Client: The target is a leucine-rich repeat protein from Snodgrassella, possibly just one domain of it: MCLRRTQIKELPADLKVGGNLYLNYTGITILPEDLTVNGDLSIYCTKIEKLPENLTVVGNLDASETAITKLPDKFNIKGSICLKDRKINILPDNLQVNGDLDLSNTQINKLPANLNVAGSLNLHNTRINKLRACQPSSCTARSGLA

The starting minibinder is: MPKYRPYIDKDNDLVLEDELGRKIIFHFESKKDRDEAFEFFKKNPMTKKEILKYAIEHLEKNQ

Modelled complex:
């Protein structure tokens, strides 16, 4: 189902999509709480500020260029997640991503506890920009040697 | 368990890549810190799980 660049501003409450759902460049600001997409979901370049807690996506989620600032504590995305160029600055602990996770050009400044990403993880141009190296056989506090 | 090998990309990021082409891309503010991390991962090839654990433990002291 492709609704790209339409003037649509809302979706039916009981919407179930058997395949892909493309909402790119729409005026949609809210997704239904029980939205189920049995393929890929793209909300690229919408004004959506939140993902619903019960969002189910069997494929990949593209949520880049949205107004989302945080993710729900639990959601059901089975594929890759793209959050590129967003104002998000924190991820929930124990985040499980079964595909790729693209966080490039976000304001993320730390990784959540117990993060698991099965595919690629992209941290380009984030605030994660000071990763201190530590030698395995002699790893002790290195600060204070100056 | 695939091991990741380091290189520096065209954007001057540290990239860790396995033989299947999966990547973990780190951005460093300091070239010195990036090059130290590069040498560390060159000497200590790690799995994805080990890299993520290392990054989480060593990022907690950043801003």
């Amino acid at each position: 189902m492709c609704l790209r660049r339409t003037q649509i501003k809302e979706l039916p409450a009981d919407l179930k999509v058997g395949g892909n759902l493309y909402l790119n460049y729409t005026g949609i600001t809210i997704l239904p709480e029980d939205l189920t997409v049995n393929g890929d979901l793209s909300i690229y370049c919408t004004k959506i500020e939140k993902l619903p807690e019960n969002l189910t996506v069997v494929g990949n989620l593209d949520a880049s260029e949205t107004a989302i600032t945080k993710l729900p504590d639990k959601f059901n995305i089975k594929g890759s997640i793209c959050l590129k160029d967003r104002k998000i600055n924190i991820l929930p602990d124990n985040l499980q991503v079964n595909g790729d996770l693209d966080l490039s050009n976000t304001q993320i400044n730390k990784l959540p506890a117990n993060l698991n990403v099965a595919g690629s993880l992209n941290l380009h141009n984030t605030r994660i920009n000071k990763l201190r190296a530590c030698q395995p056989s002699s790893c002790t506090a290195r600060s204070g040697l100056a | 368990m695939p091991k990741y090998r380091p290189y520096i990309d065209k954007d001057n990021d540290l990239v860790l890549e396995d033989e299947l082409g999966r990547k973990i891309i780190f951005h460093f503010e300091s070239k010195k810190d990036r090059d130290e991390a590069f040498e560390f991962f060159k000497k200590n090839p790690m799995t994805k799980k080990e890299i993520l654990k290392y990054a989480i433990e060593h990022l907690e002291k950043n801003q």

Consultant: The structures and binding effects discussed here, however plausible, are computed rather than measured.

Client: What does H58M do to the binder?

Consultant: It is predicted to weaken binding. His58, in the binder's second helix, rests against the target's Arg132 and Cys134. The methionine version cannot be placed reliably on the target, but a flexible chain may be a poor substitute for a flat ring here.

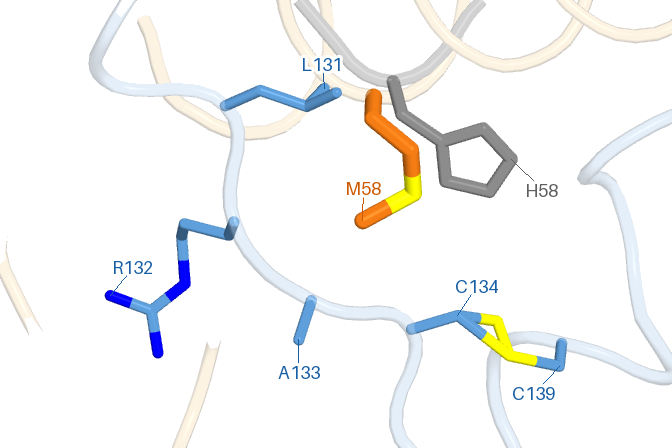
H58M near the target's Arg132 and Cys134, with the old side chain gray, the new one orange and target residues blue. The close-ups each come from a single predicted structure, whose polar contacts are dashed; the discussion ignores those that don't recur across predictions.

Client: How about D11E+K23R+F28Y?

Consultant: This candidate is predicted to bind worse. The binder's Asp11 touches the target's His124, Lys23 hydrogen-bonds through its backbone to Ser120 and Leu121, and Phe28 lies against Leu131. The new complex is uncertain, and although a hydroxyl might sit badly beside leucine, no single edit can be blamed.

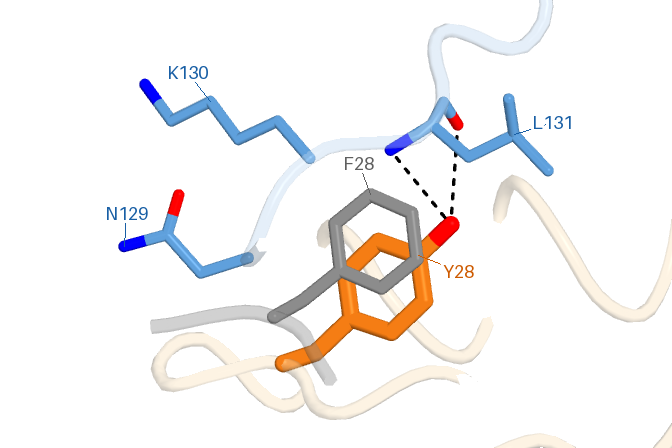
F28Y with the target's Asn129, Lys130 and Leu131.

Client: And D11P+I25L+N62D?

Consultant: Together they are expected to hurt, leaving no dependable binding arrangement. Ile25, in the binder's third strand, pairs its backbone with the target's Leu121 and Leu123, while Asn62 only grazes Lys130. Leucine may favor a strand less than isoleucine, and proline restricts the loop at 11, but their effects cannot be separated.

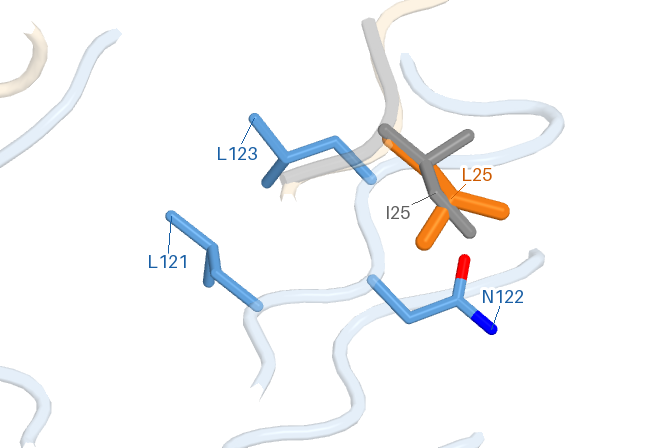
I25L with the target's Leu121, Asn122 and Leu123.

Client: What about S30M+A37L+Y54H?

Consultant: Binding is predicted to weaken. The binder's Ser30 and Ala37 have little or no target contact, whereas Tyr54 hydrogen-bonds to the backbone of the target's Arg132 and Cys134. A shorter histidine might not reach, though the unresolved placement and accompanying edits leave that open.

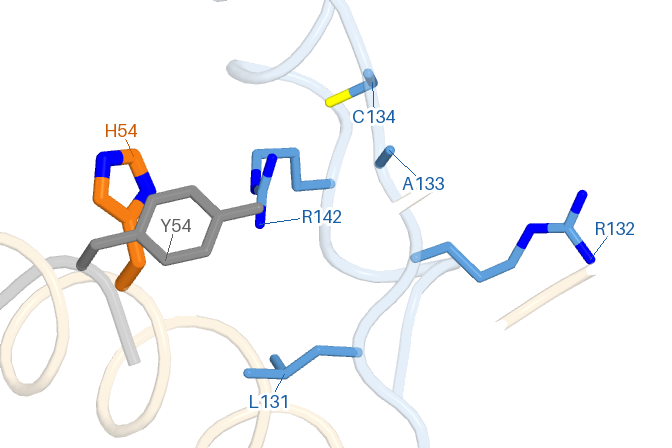
Y54H near the target's Arg132, Ala133 and Cys134.

Client: What happens with L52Y?

Consultant: It is predicted to strengthen binding, and joins the working design. In the second helix, Leu52 only brushes the target. Tyrosine sets its ring against the target's Leu115 and Leu121 and hydrogen-bonds to the Val117 backbone, which suggests a good match for a greasy patch with a polar edge. The binder also shifts: its Asp33 and Glu57 gain hydrogen bonds to Leu131 and Arg132 respectively, while Phe26, Phe40 and Lys48 lose some contact.

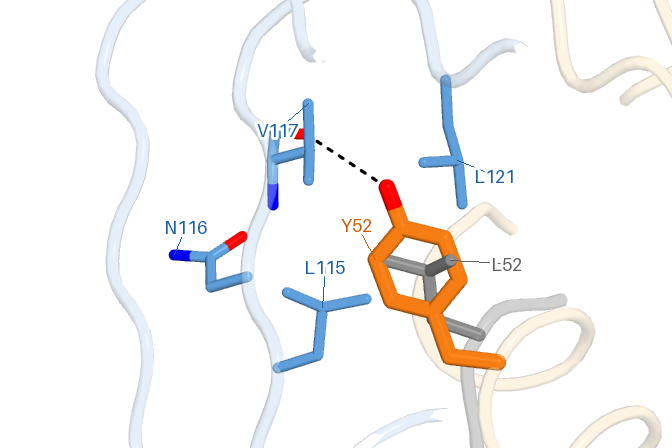
L52Y with the target's Leu115, Asn116, Val117 and Leu121.

Client: How does E57W fare?

Consultant: It is expected to hurt. The binder's Glu57 bonds to the target's Arg132 through its backbone, which tryptophan could in principle also do. With no trustworthy new complex, added bulk or lost negative charge near arginine are only possible explanations.

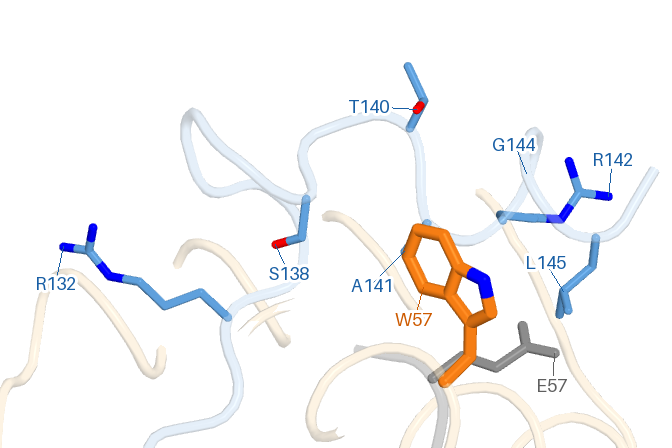
E57W near the target's Arg132, Arg142 and Leu145.

Client: And F40S?

Consultant: That is predicted to bind worse. Phe40, in the first helix, now has no steady target contact, and serine just skims the target's Gln135. Yet the binder moves, and its Glu29, Asp33 and Glu57 lose hydrogen bonds. The ring may support the binder's own fold.

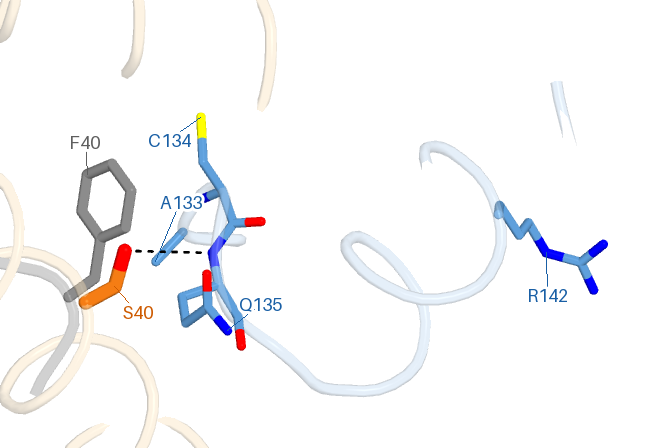
F40S near the target's Cys134 and Gln135.

Client: What does D11S do?

Consultant: It is predicted to weaken binding. Either side chain in this binder loop makes only glancing contact with the target's His124, so local contacts explain little. The binder resettles, gaining contacts through Phe40 and Asn62 but losing those of Asp33 and Glu57.

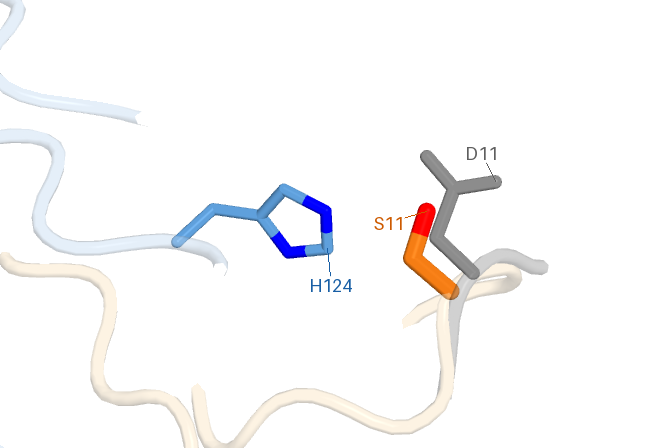
D11S beside the target's His124.

Client: What about E60L?

Consultant: This one is predicted to bind far worse. Glu60, in the binder's tail, pairs its backbone with the target's Lys130 and lies against both Lys130 and Arg132. The leucine version finds no convincing fit, perhaps because a bulky, greasy group suits these charged surroundings poorly.

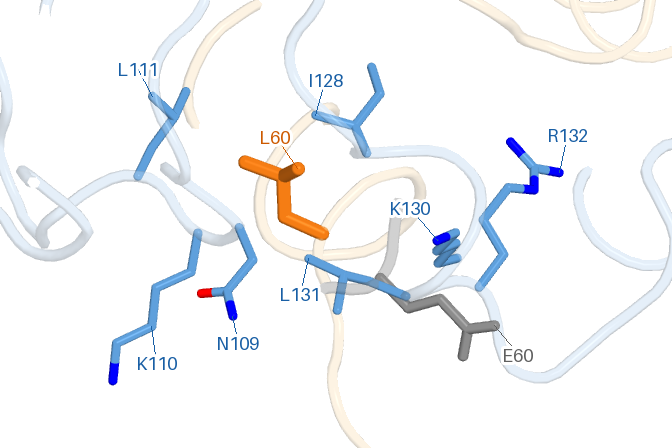
E60L near the target's Asn109, Lys130 and Arg132.

Client: And D33G?

Consultant: It is expected to hurt. Asp33, in the first helix, touches the target's Leu131 and hydrogen-bonds to its backbone. The resulting complex is uncertain, but glycine has no side chain to make that bond and may also loosen the helix.

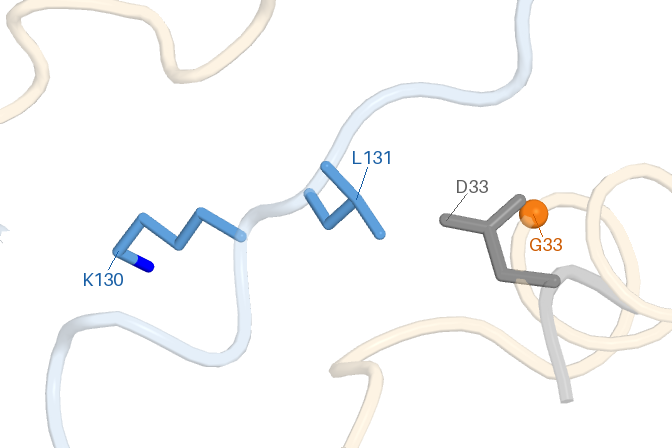
D33G with the target's Lys130 and Leu131.

Client: How does Y52F compare?

Consultant: Binding is predicted to weaken sharply, and the binder can no longer be positioned with confidence. Phenylalanine keeps the ring but lacks the hydroxyl that reaches the target's Val117 backbone. Since leucine lacks it too, that hydrogen bond probably accounts for much of tyrosine's advantage.

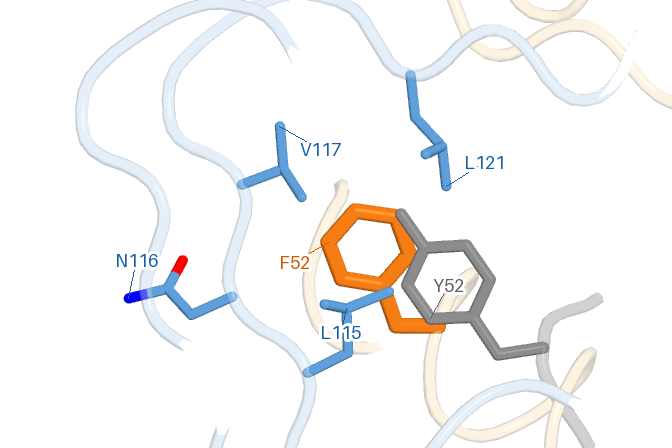
Y52F with the target's Leu115, Val117 and Leu121.

Client: What happens with K23F?

Consultant: It is predicted to bind much worse. The binder's Lys23 meets the target's Ser120 and Leu121 through backbone bonds, so those contacts don't explain the side-chain preference. A large hydrophobic ring might disturb the strand pairing, but there is no reliable structure to show it.

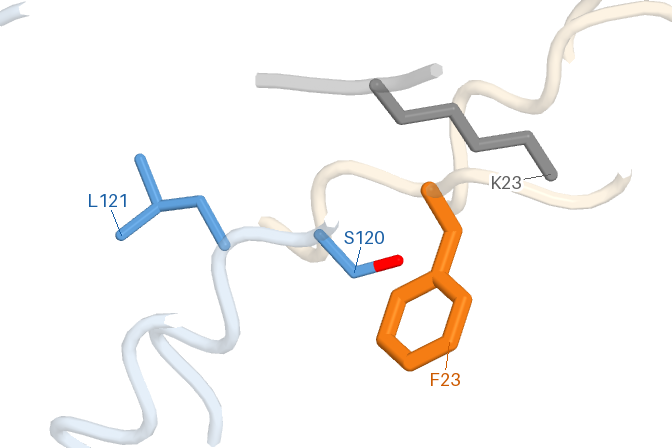
K23F with the target's Ser120 and Leu121.

Client: What about D11E+N44L+L59E?

Consultant: The combination is expected to hurt, and its placement is unclear. The binder's Asp11 and Asn44 contribute little direct contact, but Leu59 nestles against the target's Ile128 and Leu131. Putting a charge there is a plausible cost, though this candidate doesn't isolate it.

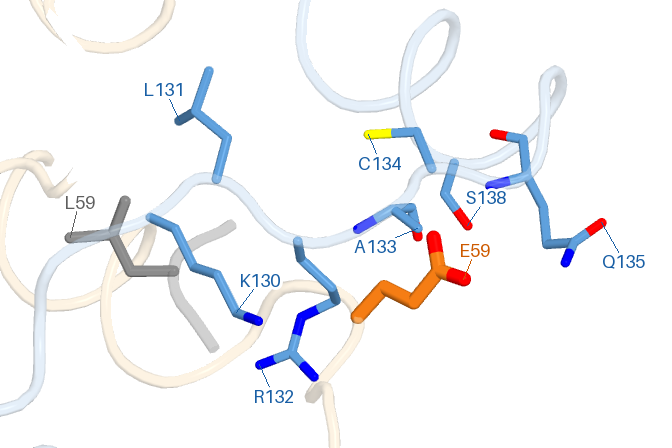
L59E, laid onto the earlier design's pose, near the target's Lys130, Leu131 and Arg132.

Client: And E29D+K48L+E60L?

Consultant: That candidate is predicted to bind far worse, with no well-defined complex. The binder's Glu29 pairs its backbone with the target's Asn129, and Lys48 makes a hydrogen bond to the Val117 backbone that a leucine side chain cannot. E60L alone already carries a large predicted penalty, so the other edits are hard to judge.

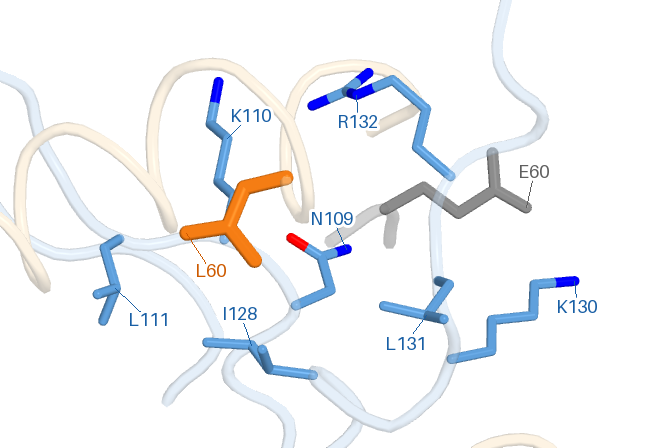
E60L, laid onto the earlier design's pose, near the target's Lys130, Leu131 and Arg132.

Client: What does E60S do?

Consultant: It is predicted to strengthen binding greatly, and the working design keeps it. Serine gives up glutamate's contacts with the target's Lys130 and Arg132 and hydrogen-bonds to the Asn109 backbone. The binder's Lys61 moves from Asn109 to Lys130, and Lys48 gains a bond to Asn116. Negative charge is evidently dispensable at 60; alongside the leucine result, this suggests a preference for something small and polar.

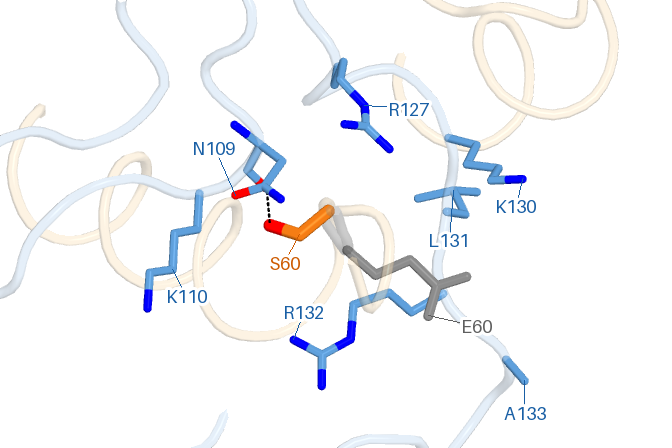
E60S with the target's Asn109, Lys130 and Arg132.

Client: How about M1D+H58Y+K61P?

Consultant: These are expected to help, and all enter the working design. Tyr58 keeps histidine's backbone pairing with the target's Arg132 and adds contact with Cys134, Gln135, Pro136 and Leu145. Pro61 only grazes Asn109 but removes a positive charge near the target's Lys130, while position 1 stays clear of the interface. The binder's Phe40 also reaches Pro136, and Tyr54 bonds to Gln135. Broader packing and less repulsion are both plausible causes, and neither is isolated.

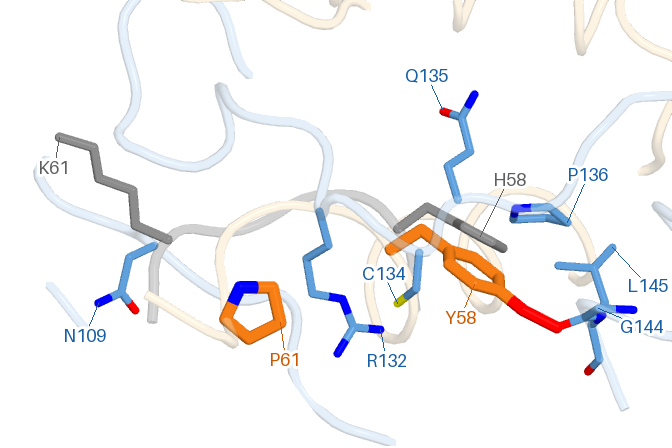
H58Y and K61P with the target's Asn109, Arg132, Cys134, Gln135, Pro136 and Leu145.

Client: And A37Q?

Consultant: It is predicted to weaken binding. In the first helix, glutamine presses on the target's Leu131, which alanine only brushes. However, the binder's Asp33 and Tyr54 lose hydrogen bonds and Phe40 leaves Pro136, so the longer side chain may crowd its neighbors.

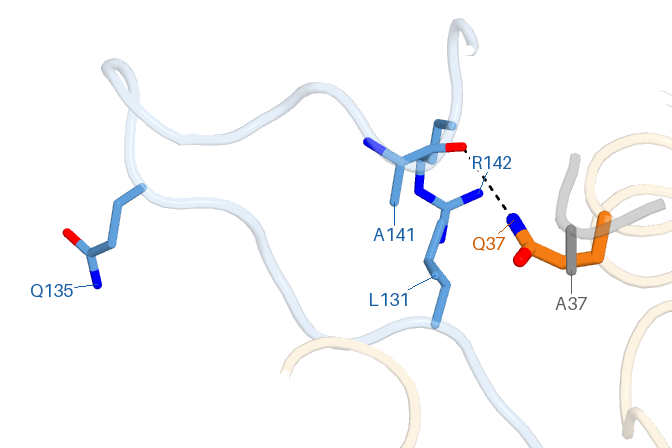
A37Q near the target's Leu131 and Gln135.

Client: Which design comes out best overall?

Consultant: The one carrying M1D+L52Y+H58Y+E60S+K61P, which is predicted to bind far better than the start, with a confidently modelled interface: DPKYRPYIDKDNDLVLEDELGRKIIFHFESKKDRDEAFEFFKKNPMTKKEIYKYAIEYLSPNQ

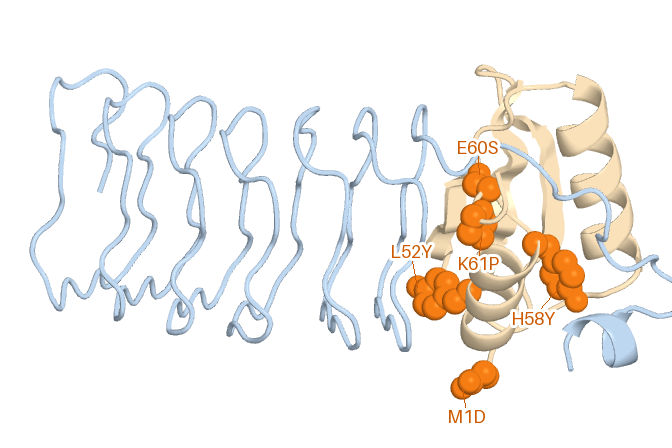
The whole final complex, with the target pale blue, the binder pale orange and side chains that differ from the start as orange spheres.

Client: So what does this target want from a binder?

Consultant: The predictions favor backbone pairing supported by hydrophobic packing. The binder's Lys23 and Ile25 pair with the target's Leu121 and Leu123, Glu29 with Asn129, and Tyr58 with Arg132. In this final model, Ser60 pairs with Lys130 rather than bonding to Asn109. The binder's Ile24, Phe26, Phe28, Ile56 and Leu59 cover the target's leucines and Ile128, while Asp13 hydrogen-bonds to His124.

The clearest side-chain preferences are tyrosine at binder position 52, supplying both ring and hydroxyl, and a small polar residue at 60. The predictions also favor keeping Asp11, Lys23, Asp33, Phe40, Glu57 and a small residue at 37. Tyrosine at 58 and proline at 61 look useful, though only as part of a group. Avoid greasy bulk at 23, 57 and 60, methionine at 58, and edits that gain a local contact at the cost of hydrogen bonds nearby.